# Changing a nanobody against a bacterial DUF1902 protein

The starting design is a 124-residue nanobody that sits against a bacterial DUF1902 domain-containing protein, mainly through its CDR2 and CDR3 loops. Every verdict on binding here, like every structure, is computed rather than measured.

Target: MTYTITVTNTGDWLWECDVTVGDLQGKIRVACETEQEAYDYAEKTFLPDLRRNYPRQLSDLVFPWEVPVEEPKPEVIE

Starting binder: QVQLVESGGGLVQAGDSLRVSCAGSGFFSDMYLLGWFRQAPGKEREFVASIYYEFFTDYADSVRGRFTISRDNAESMMYLQMNSLKPEDTAVYYCAASRPSGRPADEPEAYDYWGQGTQVTVSS

Backbone model:
């Protein structure tokens, strides 16, 4: 399941994040200083909270920091 | 602190439409998760609908396609539009609110604040 976030300035310290996730789309409004702060809120706070509240619908939503990294195997030194 | 008051319940006939409202006070706009639950006599409180912020909605299967949840943060209101009402929709309807809780939105435990309910009666 993929998502997109597009951030638009709508005023002093005001941002609108257009968020899509799967077939769903909507807008949230964020009050913060920078565009990156608004993006980070949508990606790292809003969407994870949404997934926790709607697990049956969004359990397949996976964020870049949650993608499994191949675990290093222990090195045999001997 | 949030207080919630439902209104708009009443007696209607099967097939009718009715809109119930939930008026919020205090930090209502901070309540990202809002929901409607209902309880018929002798039954457990059951999930009806939820809305996360102004973005994501969900519905119990028994009402999907007939009921529509919405919210108006500027007016501190949440609504449930109920169309094609059936006798089995008869219940006390409760609005509920929470900050994000980490619990599924179709469970009562996800919600910190509750109204006292409004009666909806659908006669055949």
């Amino acid at each position: 399941m993929t998502y997109t976030i597009t951030v638009t300035n709508t005023g002093d310290w005001l941002w609108e994040c257009d968020v899509t996730v799967g077939d769903l789309q909507g807008k949230i409004r964020v009050a913060c200083e920078t565009e990156q702060e608004a993006y980070d809120y949508a990606e790292k706070t809003f969407l994870p909270d949404l997934r926790r509240n709607y697990p049956r619908q969004l359990s397949d939503l996976v964020f870049p920091w949650e993608v499994p990294v191949e675990e290093p195997k222990p090195e045999v030194i001997e | 602190q949030v207080q919630l008051v439902e209104s708009g319940g009443g007696l209607v006939q099967a097939g009718d439409s009715l809109r119930v409202s939930c008026a919020g006070s205090g930090f209502f706009s901070d309540m990202y998760l809002l929901g409607w639950f209902r309880q018929a006599p002798g039954k457990e409180r059951e999930f009806v609908a939820s809305i996360y912020y102004e973005f994501f909605t969900d519905y119990a299967d028994s009402v999907r396609g007939r009921f529509t949840i919405s919210r108006d943060n500027a007016e501190s209101m949440m609504y449930l539009q109920m169309n094609s009402l059936k006798p089995e929709d008869t219940a006390v309807y409760y609005c509920a609110a929470s900050r994000p809780s980490g619990r599924p939105a179709d469970e009562p435990e996800a919600y910190d604040y509750w109204g006292q309910g409004t009666q909806v009666t659908v006669s055949s």

Numbering runs sequentially along each chain, without an antibody scheme. In the binder's CDR2, Y52, F55 and F56 cover a largely hydrophobic patch that includes target L24, F46, L50 and Y54. CDR3 follows the end of a target helix and the loop beyond it, from D49 to R56.

## A105W

Is the A105W mutant predicted to improve on the starting design?

Result: No, it is a step backward. In CDR3, A105 rests against target N53 and Y54 and shares a backbone hydrogen bond with N53. With tryptophan, the binder cannot be placed reliably, perhaps because so close an approach leaves no room for the rings.

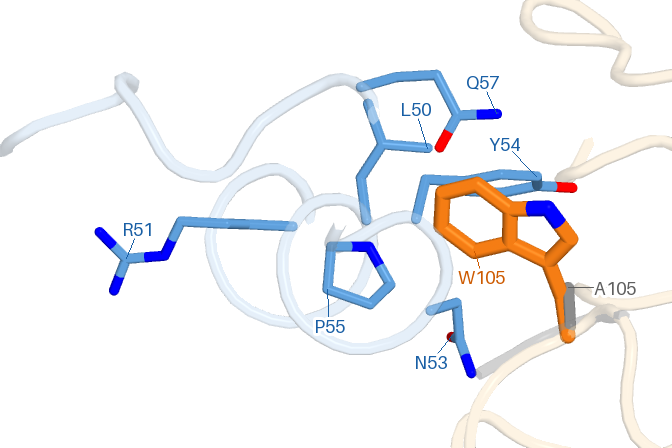
A105W laid onto the earlier pose, with the old side chain gray, the new one orange, and target residues including N53 and Y54 blue. Throughout, dashed lines are the polar contacts of just the one model drawn; a bond that most other predictions lack is treated as absent in the text.

## G102S

In what direction, if any, does G102S move predicted binding?

Result: Sharply upward, and the change is kept. This CDR3 glycine only grazes target R52, and serine grazes both R52 and N53. Elsewhere, binder Y53 gains packing against target F46, while binder S50 loses packing against target Y54. These shifts hardly explain so large a gain, though serine may steady the loop by restricting its backbone.

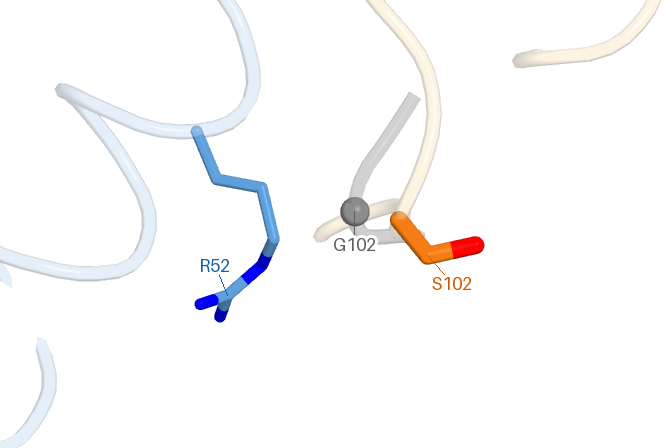
G102S beside target R52.

## P104V

Is the P104V mutant expected to bind better than the best design so far?

Result: No, it is predicted to bind far more poorly. Valine meets target P55 just as the CDR3 proline does, but binder E54 loses its salt bridge to target R29. Proline's ring may hold a loop shape that valine cannot maintain.

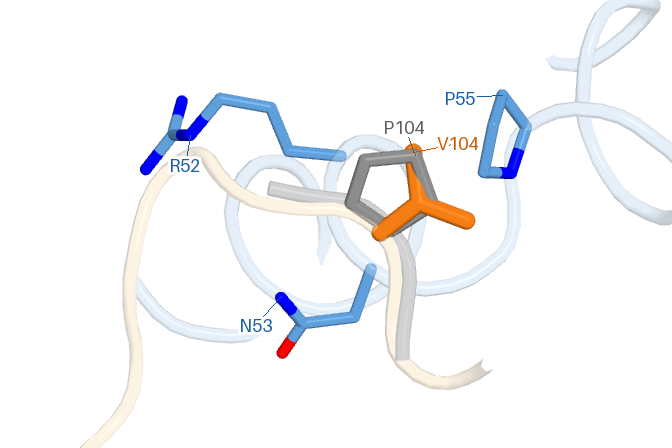
P104V with target R52, N53 and P55.

## F56V

Is F56V likely to hurt the modelled interaction?

Result: Yes, badly. In CDR2, F56 touches target L24, L50, Y54, Q57 and L58, whereas valine no longer reaches Q57 or L58. Packing also disappears between binder Y52 and target D49, and between binder Y53 and target F46. Valine is hydrophobic but probably too short for this surface.

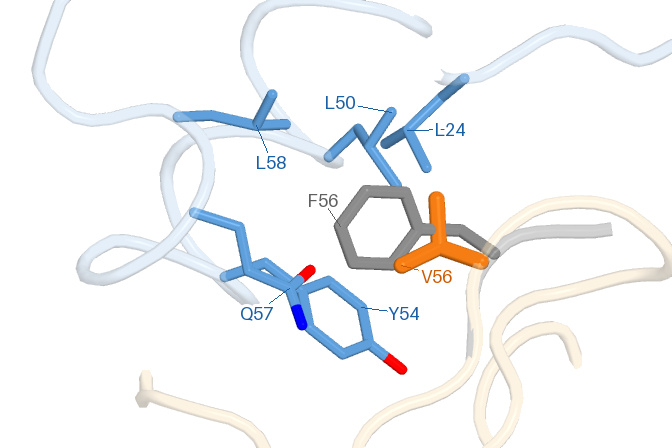
F56V with target L24, L50, Y54, Q57 and L58.

## F56I

Is F56I a predicted improvement on the best design so far?

Result: No, it is a setback. Isoleucine keeps target L24, Y54 and Q57 but gives up L50 and L58. Binder Y52 and Y53 lose the same packing as with valine, and binder E54 loses its bridge to target R29. A branched chain seems a poor substitute for a broad, flat ring.

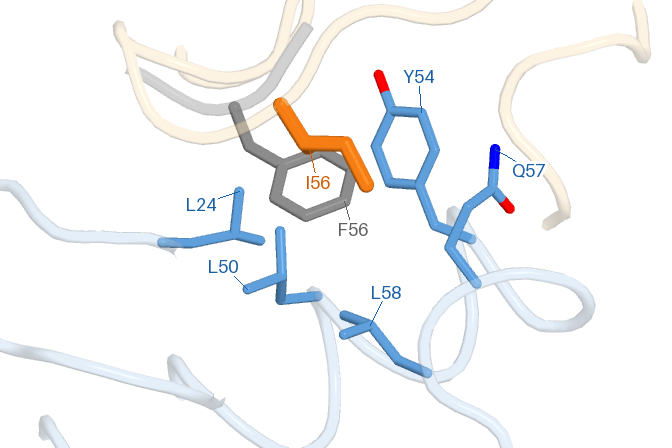
F56I with target L24, L50, Y54, Q57 and L58.

## Y52N

Which way, if at all, does Y52N shift computed binding?

Result: Steeply downward. Binder Y52 lies at the heart of the interface, against target F46, D49, L50, N53 and Y54. The asparagine mutant has no dependable pose, suggesting that a small polar amide cannot replace the ring's packing.

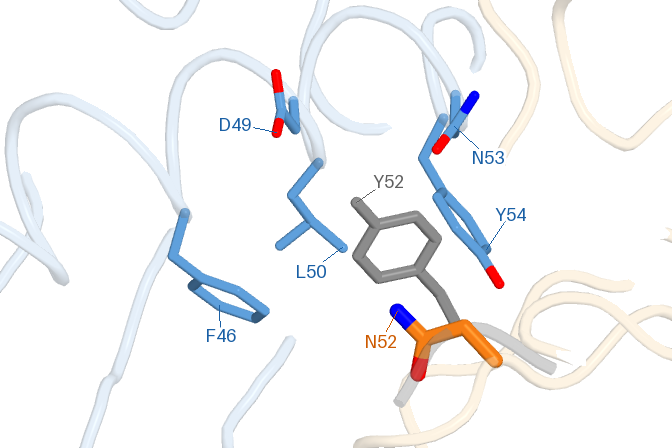
Y52N with target F46, D49, L50, N53 and Y54.

## P104L

Does P104L make a better predicted binder than the best design so far?

Result: No, a much poorer one. Proline leans on target P55, while the leucine mutant's placement is too uncertain to assign contacts. With valine also faring badly, the likely requirement is proline's backbone constraint, which hydrophobicity alone does not supply.

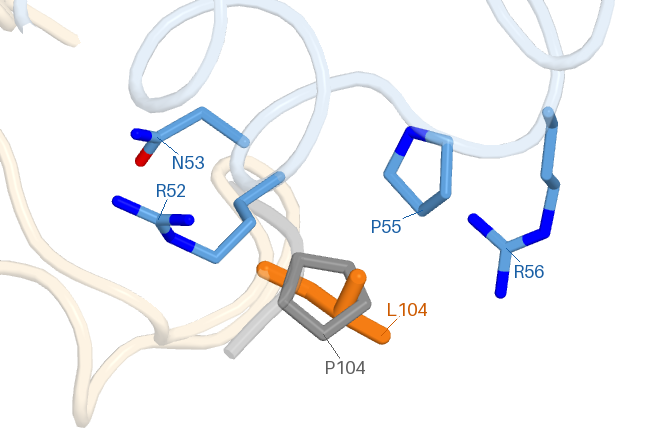
P104L with target R52, N53, P55 and R56.

## D58S

Should we expect D58S to weaken the interaction?

Result: Yes, it is predicted to. In CDR2, D58 touches target Y54, hydrogen-bonds to Q57 and forms a salt bridge with R56. Serine preserves the Y54 and Q57 contacts but has no charge for the bridge. That is the probable cost, despite renewed packing of binder S50 against target Y54.

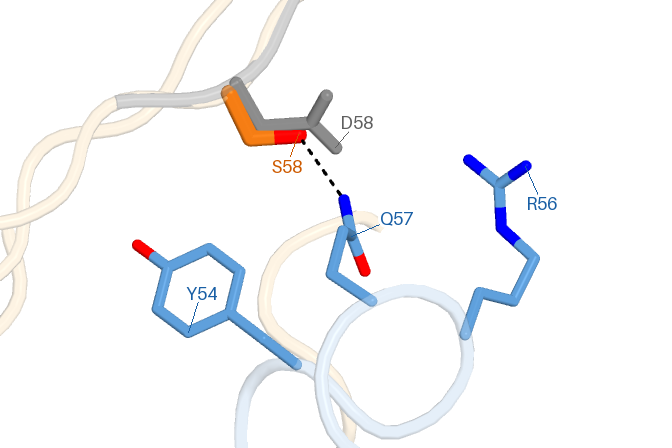
D58S with target Y54, R56 and Q57.

## S101G

Is the S101G mutant predicted to surpass the best design so far?

Result: Yes, it is an improvement, and the change joins G102S. The CDR3 backbone here already hydrogen-bonds to target N53, and with glycine it also bonds to R52. Binder Y52 gains hydrogen bonds to the backbone of target F46 and L50, although binder F55 loses touch with target Q25. Glycine's flexibility may let the loop settle more closely against the helix.

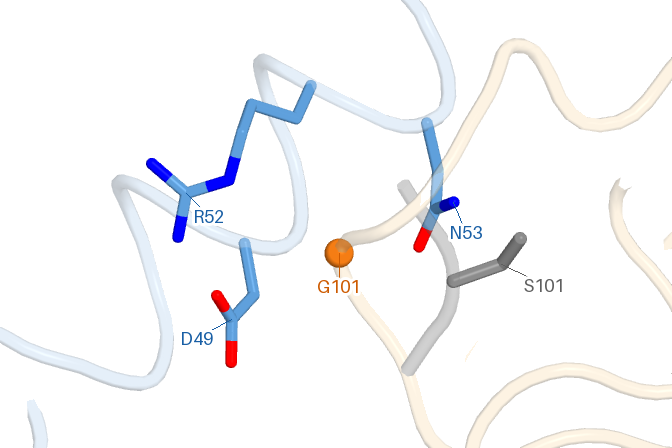
S101G with target D49, R52 and N53.

## P100A

In what direction, if any, does P100A take predicted binding?

Result: Far downward. Alanine and proline both touch target D49, and binder F55 even regains target Q25, so the contacts do not explain the drop. This proline may help to shape CDR3.

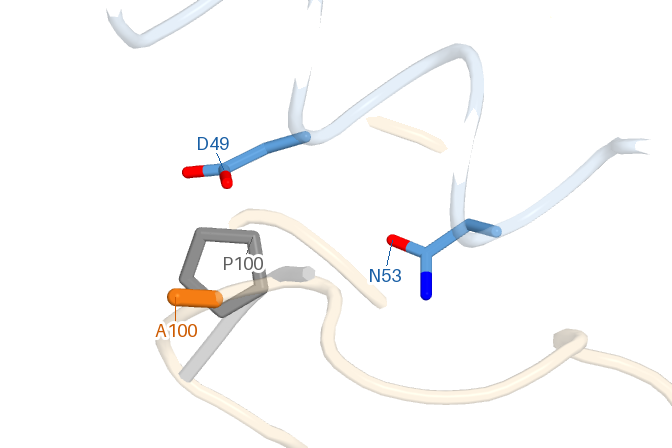
P100A with target D49 and N53.

## Y53G

Is the Y53G mutant modelled as a better binder than the best design so far?

Result: No, as a poorer one. In CDR2, Y53 lies against target I28 and F46 and hydrogen-bonds to the backbone of R29. Glycine makes no lasting contact. Binder Y32 also loses its hydrogen bond to target Y41, and binder Y52 loses its bond to target F46 and its packing against D49. The ring may therefore support its neighbours too.

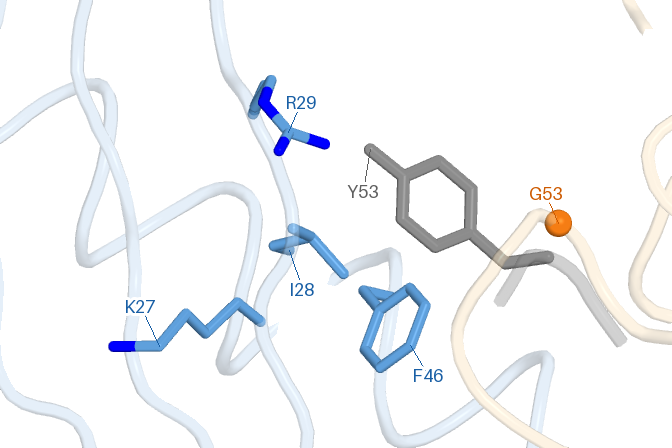
Y53G with target K27, I28, R29 and F46.

## F55I

Is F55I likely to harm the computed interaction?

Result: Yes, severely. In CDR2, F55 spans target strand residues V19, V21, L24 and G26 and helix residues F46 and L50. Isoleucine reaches only target Q25, G26 and F46. Binder F56 loses target L50, and binder Y52 loses its hydrogen bond to target F46 and its packing against D49. Filling the space between strands and helix appears to need the ring's reach.

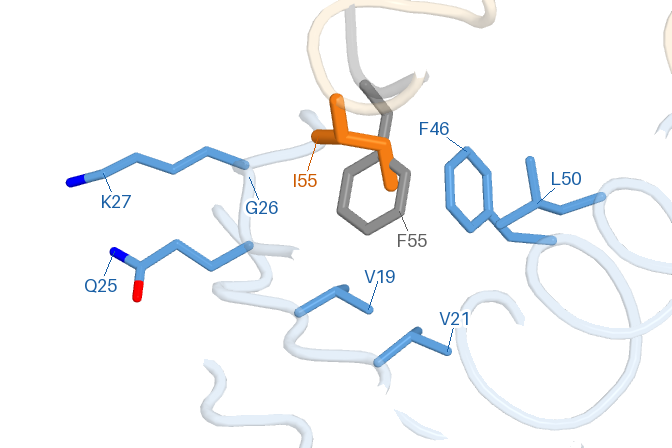
F55I with target V19, V21, Q25, G26, F46 and L50.

## Y52D

Do the predictions put Y52D ahead of the best design so far?

Result: No, it is a large step backward. In this design, binder Y52 both packs along the target helix and hydrogen-bonds to its backbone at F46 and L50. Aspartate yields no trustworthy pose. It removes the ring, as asparagine does, and a negative charge near target D49 may add repulsion.

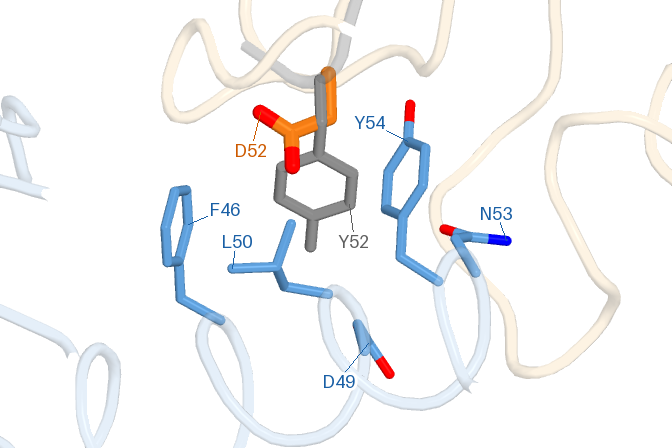
Y52D laid onto the earlier pose, with target F46, D49, L50, N53 and Y54.

## F56Y

Which way, if at all, does F56Y move modelled binding?

Result: Upward, and the change is carried forward. Tyrosine touches the same target residues as phenylalanine, L24, L50, Y54 and Q57, while binder F55 regains target Q25. Unlike valine and isoleucine, it preserves the ring. Its hydroxyl may suit the polar edge near target Q57, but no new hydrogen bond appears to explain the gain.

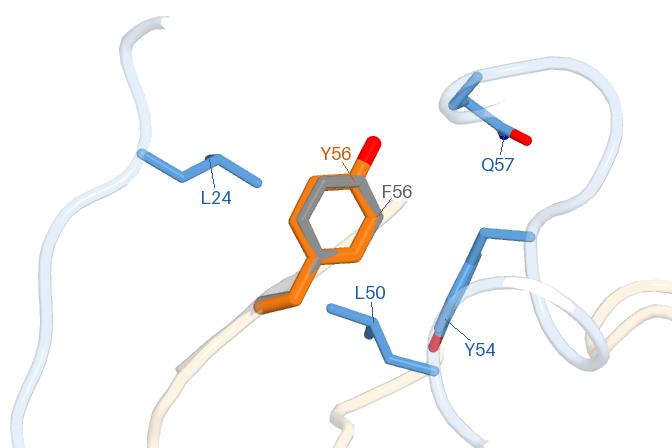
F56Y with target L24, L50, Y54 and Q57.

## Y53E

Is the Y53E mutant expected to bind better than the best design so far?

Result: No, it is predicted to bind less well. Glutamate could in principle pair with target R29, yet it finds no stable partner, and tyrosine's contacts with target I28, R29 and F46 vanish. Binder S102 gains a hydrogen bond to target N53, but binder L33 loses touch with that residue, and binder Y52 suffers the same losses as with Y53G. Both changes at this position point to a need for the ring.

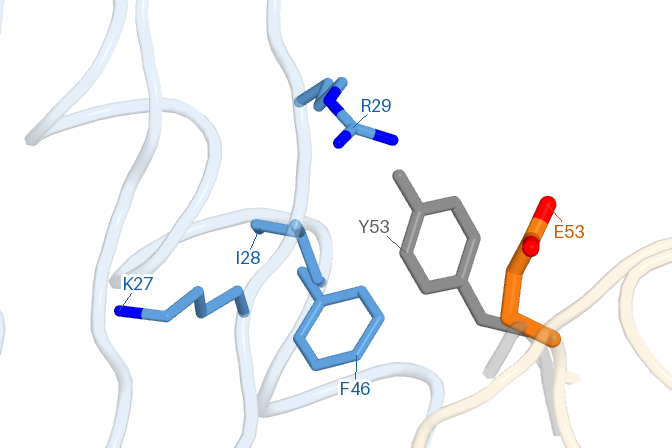
Y53E with target K27, I28, R29 and F46.

## S50N

Is S50N likely to hurt the predicted interaction?

Result: Yes, it does. Asparagine keeps this CDR2 serine's hydrogen bond to target Y54 and adds packing against it. However, binder L33 loses target N53, and binder Y52 loses its bond to target F46 and its packing against D49. The larger side chain may nudge its neighbours out of place.

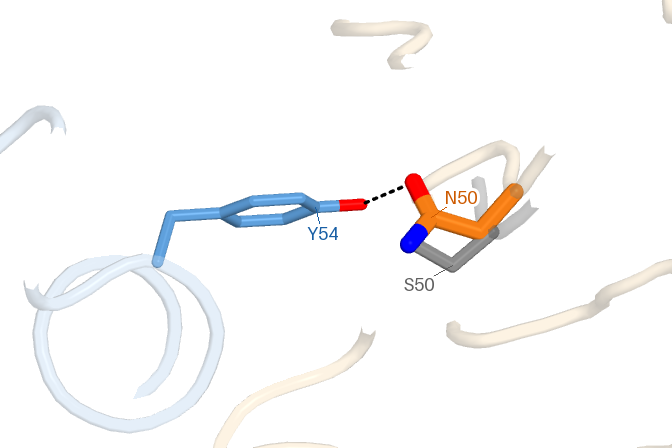
S50N beside target Y54.

## F56Y/S101G/G102S

The best design overall carries F56Y/S101G/G102S. It is predicted to bind far better than the starting design, and its interface is modelled with confidence.

Its sequence: QVQLVESGGGLVQAGDSLRVSCAGSGFFSDMYLLGWFRQAPGKEREFVASIYYEFYTDYADSVRGRFTISRDNAESMMYLQMNSLKPEDTAVYYCAASRPGSRPADEPEAYDYWGQGTQVTVSS

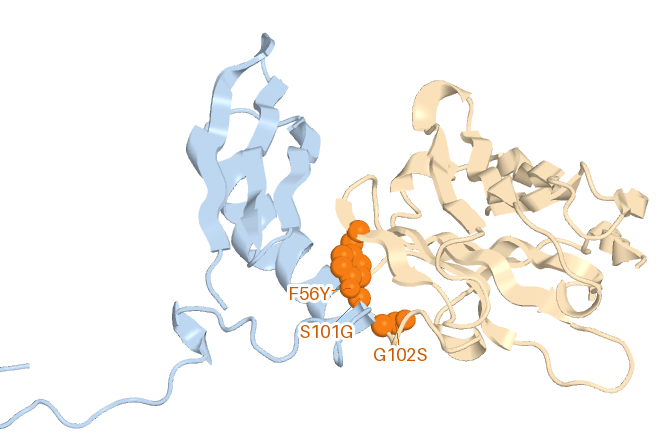
The whole final complex, with the target pale blue, the binder pale orange and the side chains changed by F56Y/S101G/G102S as orange spheres.

## What this target wants from a binder

The predictions favor an aromatic CDR2. Binder Y52 packs and hydrogen-bonds along the target helix, Y53 and F55 reach from helix to strands, and position 56 does best with tyrosine, followed by phenylalanine. Around this core, they favor a small serine at binder position 50 and an aspartate at 58, near target R56 and Q57.

In CDR3, shape seems to matter most, since the loop holds target R52 and N53 largely through backbone hydrogen bonds. The favored binder residues are proline at 100 and 104, glycine at 101, serine at 102 and a small alanine at 105.

The predictions argue against trading the CDR2 rings for small, branched or acidic residues, replacing either proline, removing the charge at binder position 58, or adding bulk at 50 or 105. A change can keep every local contact and still lower predicted binding, so the rest of the interface always needs a look.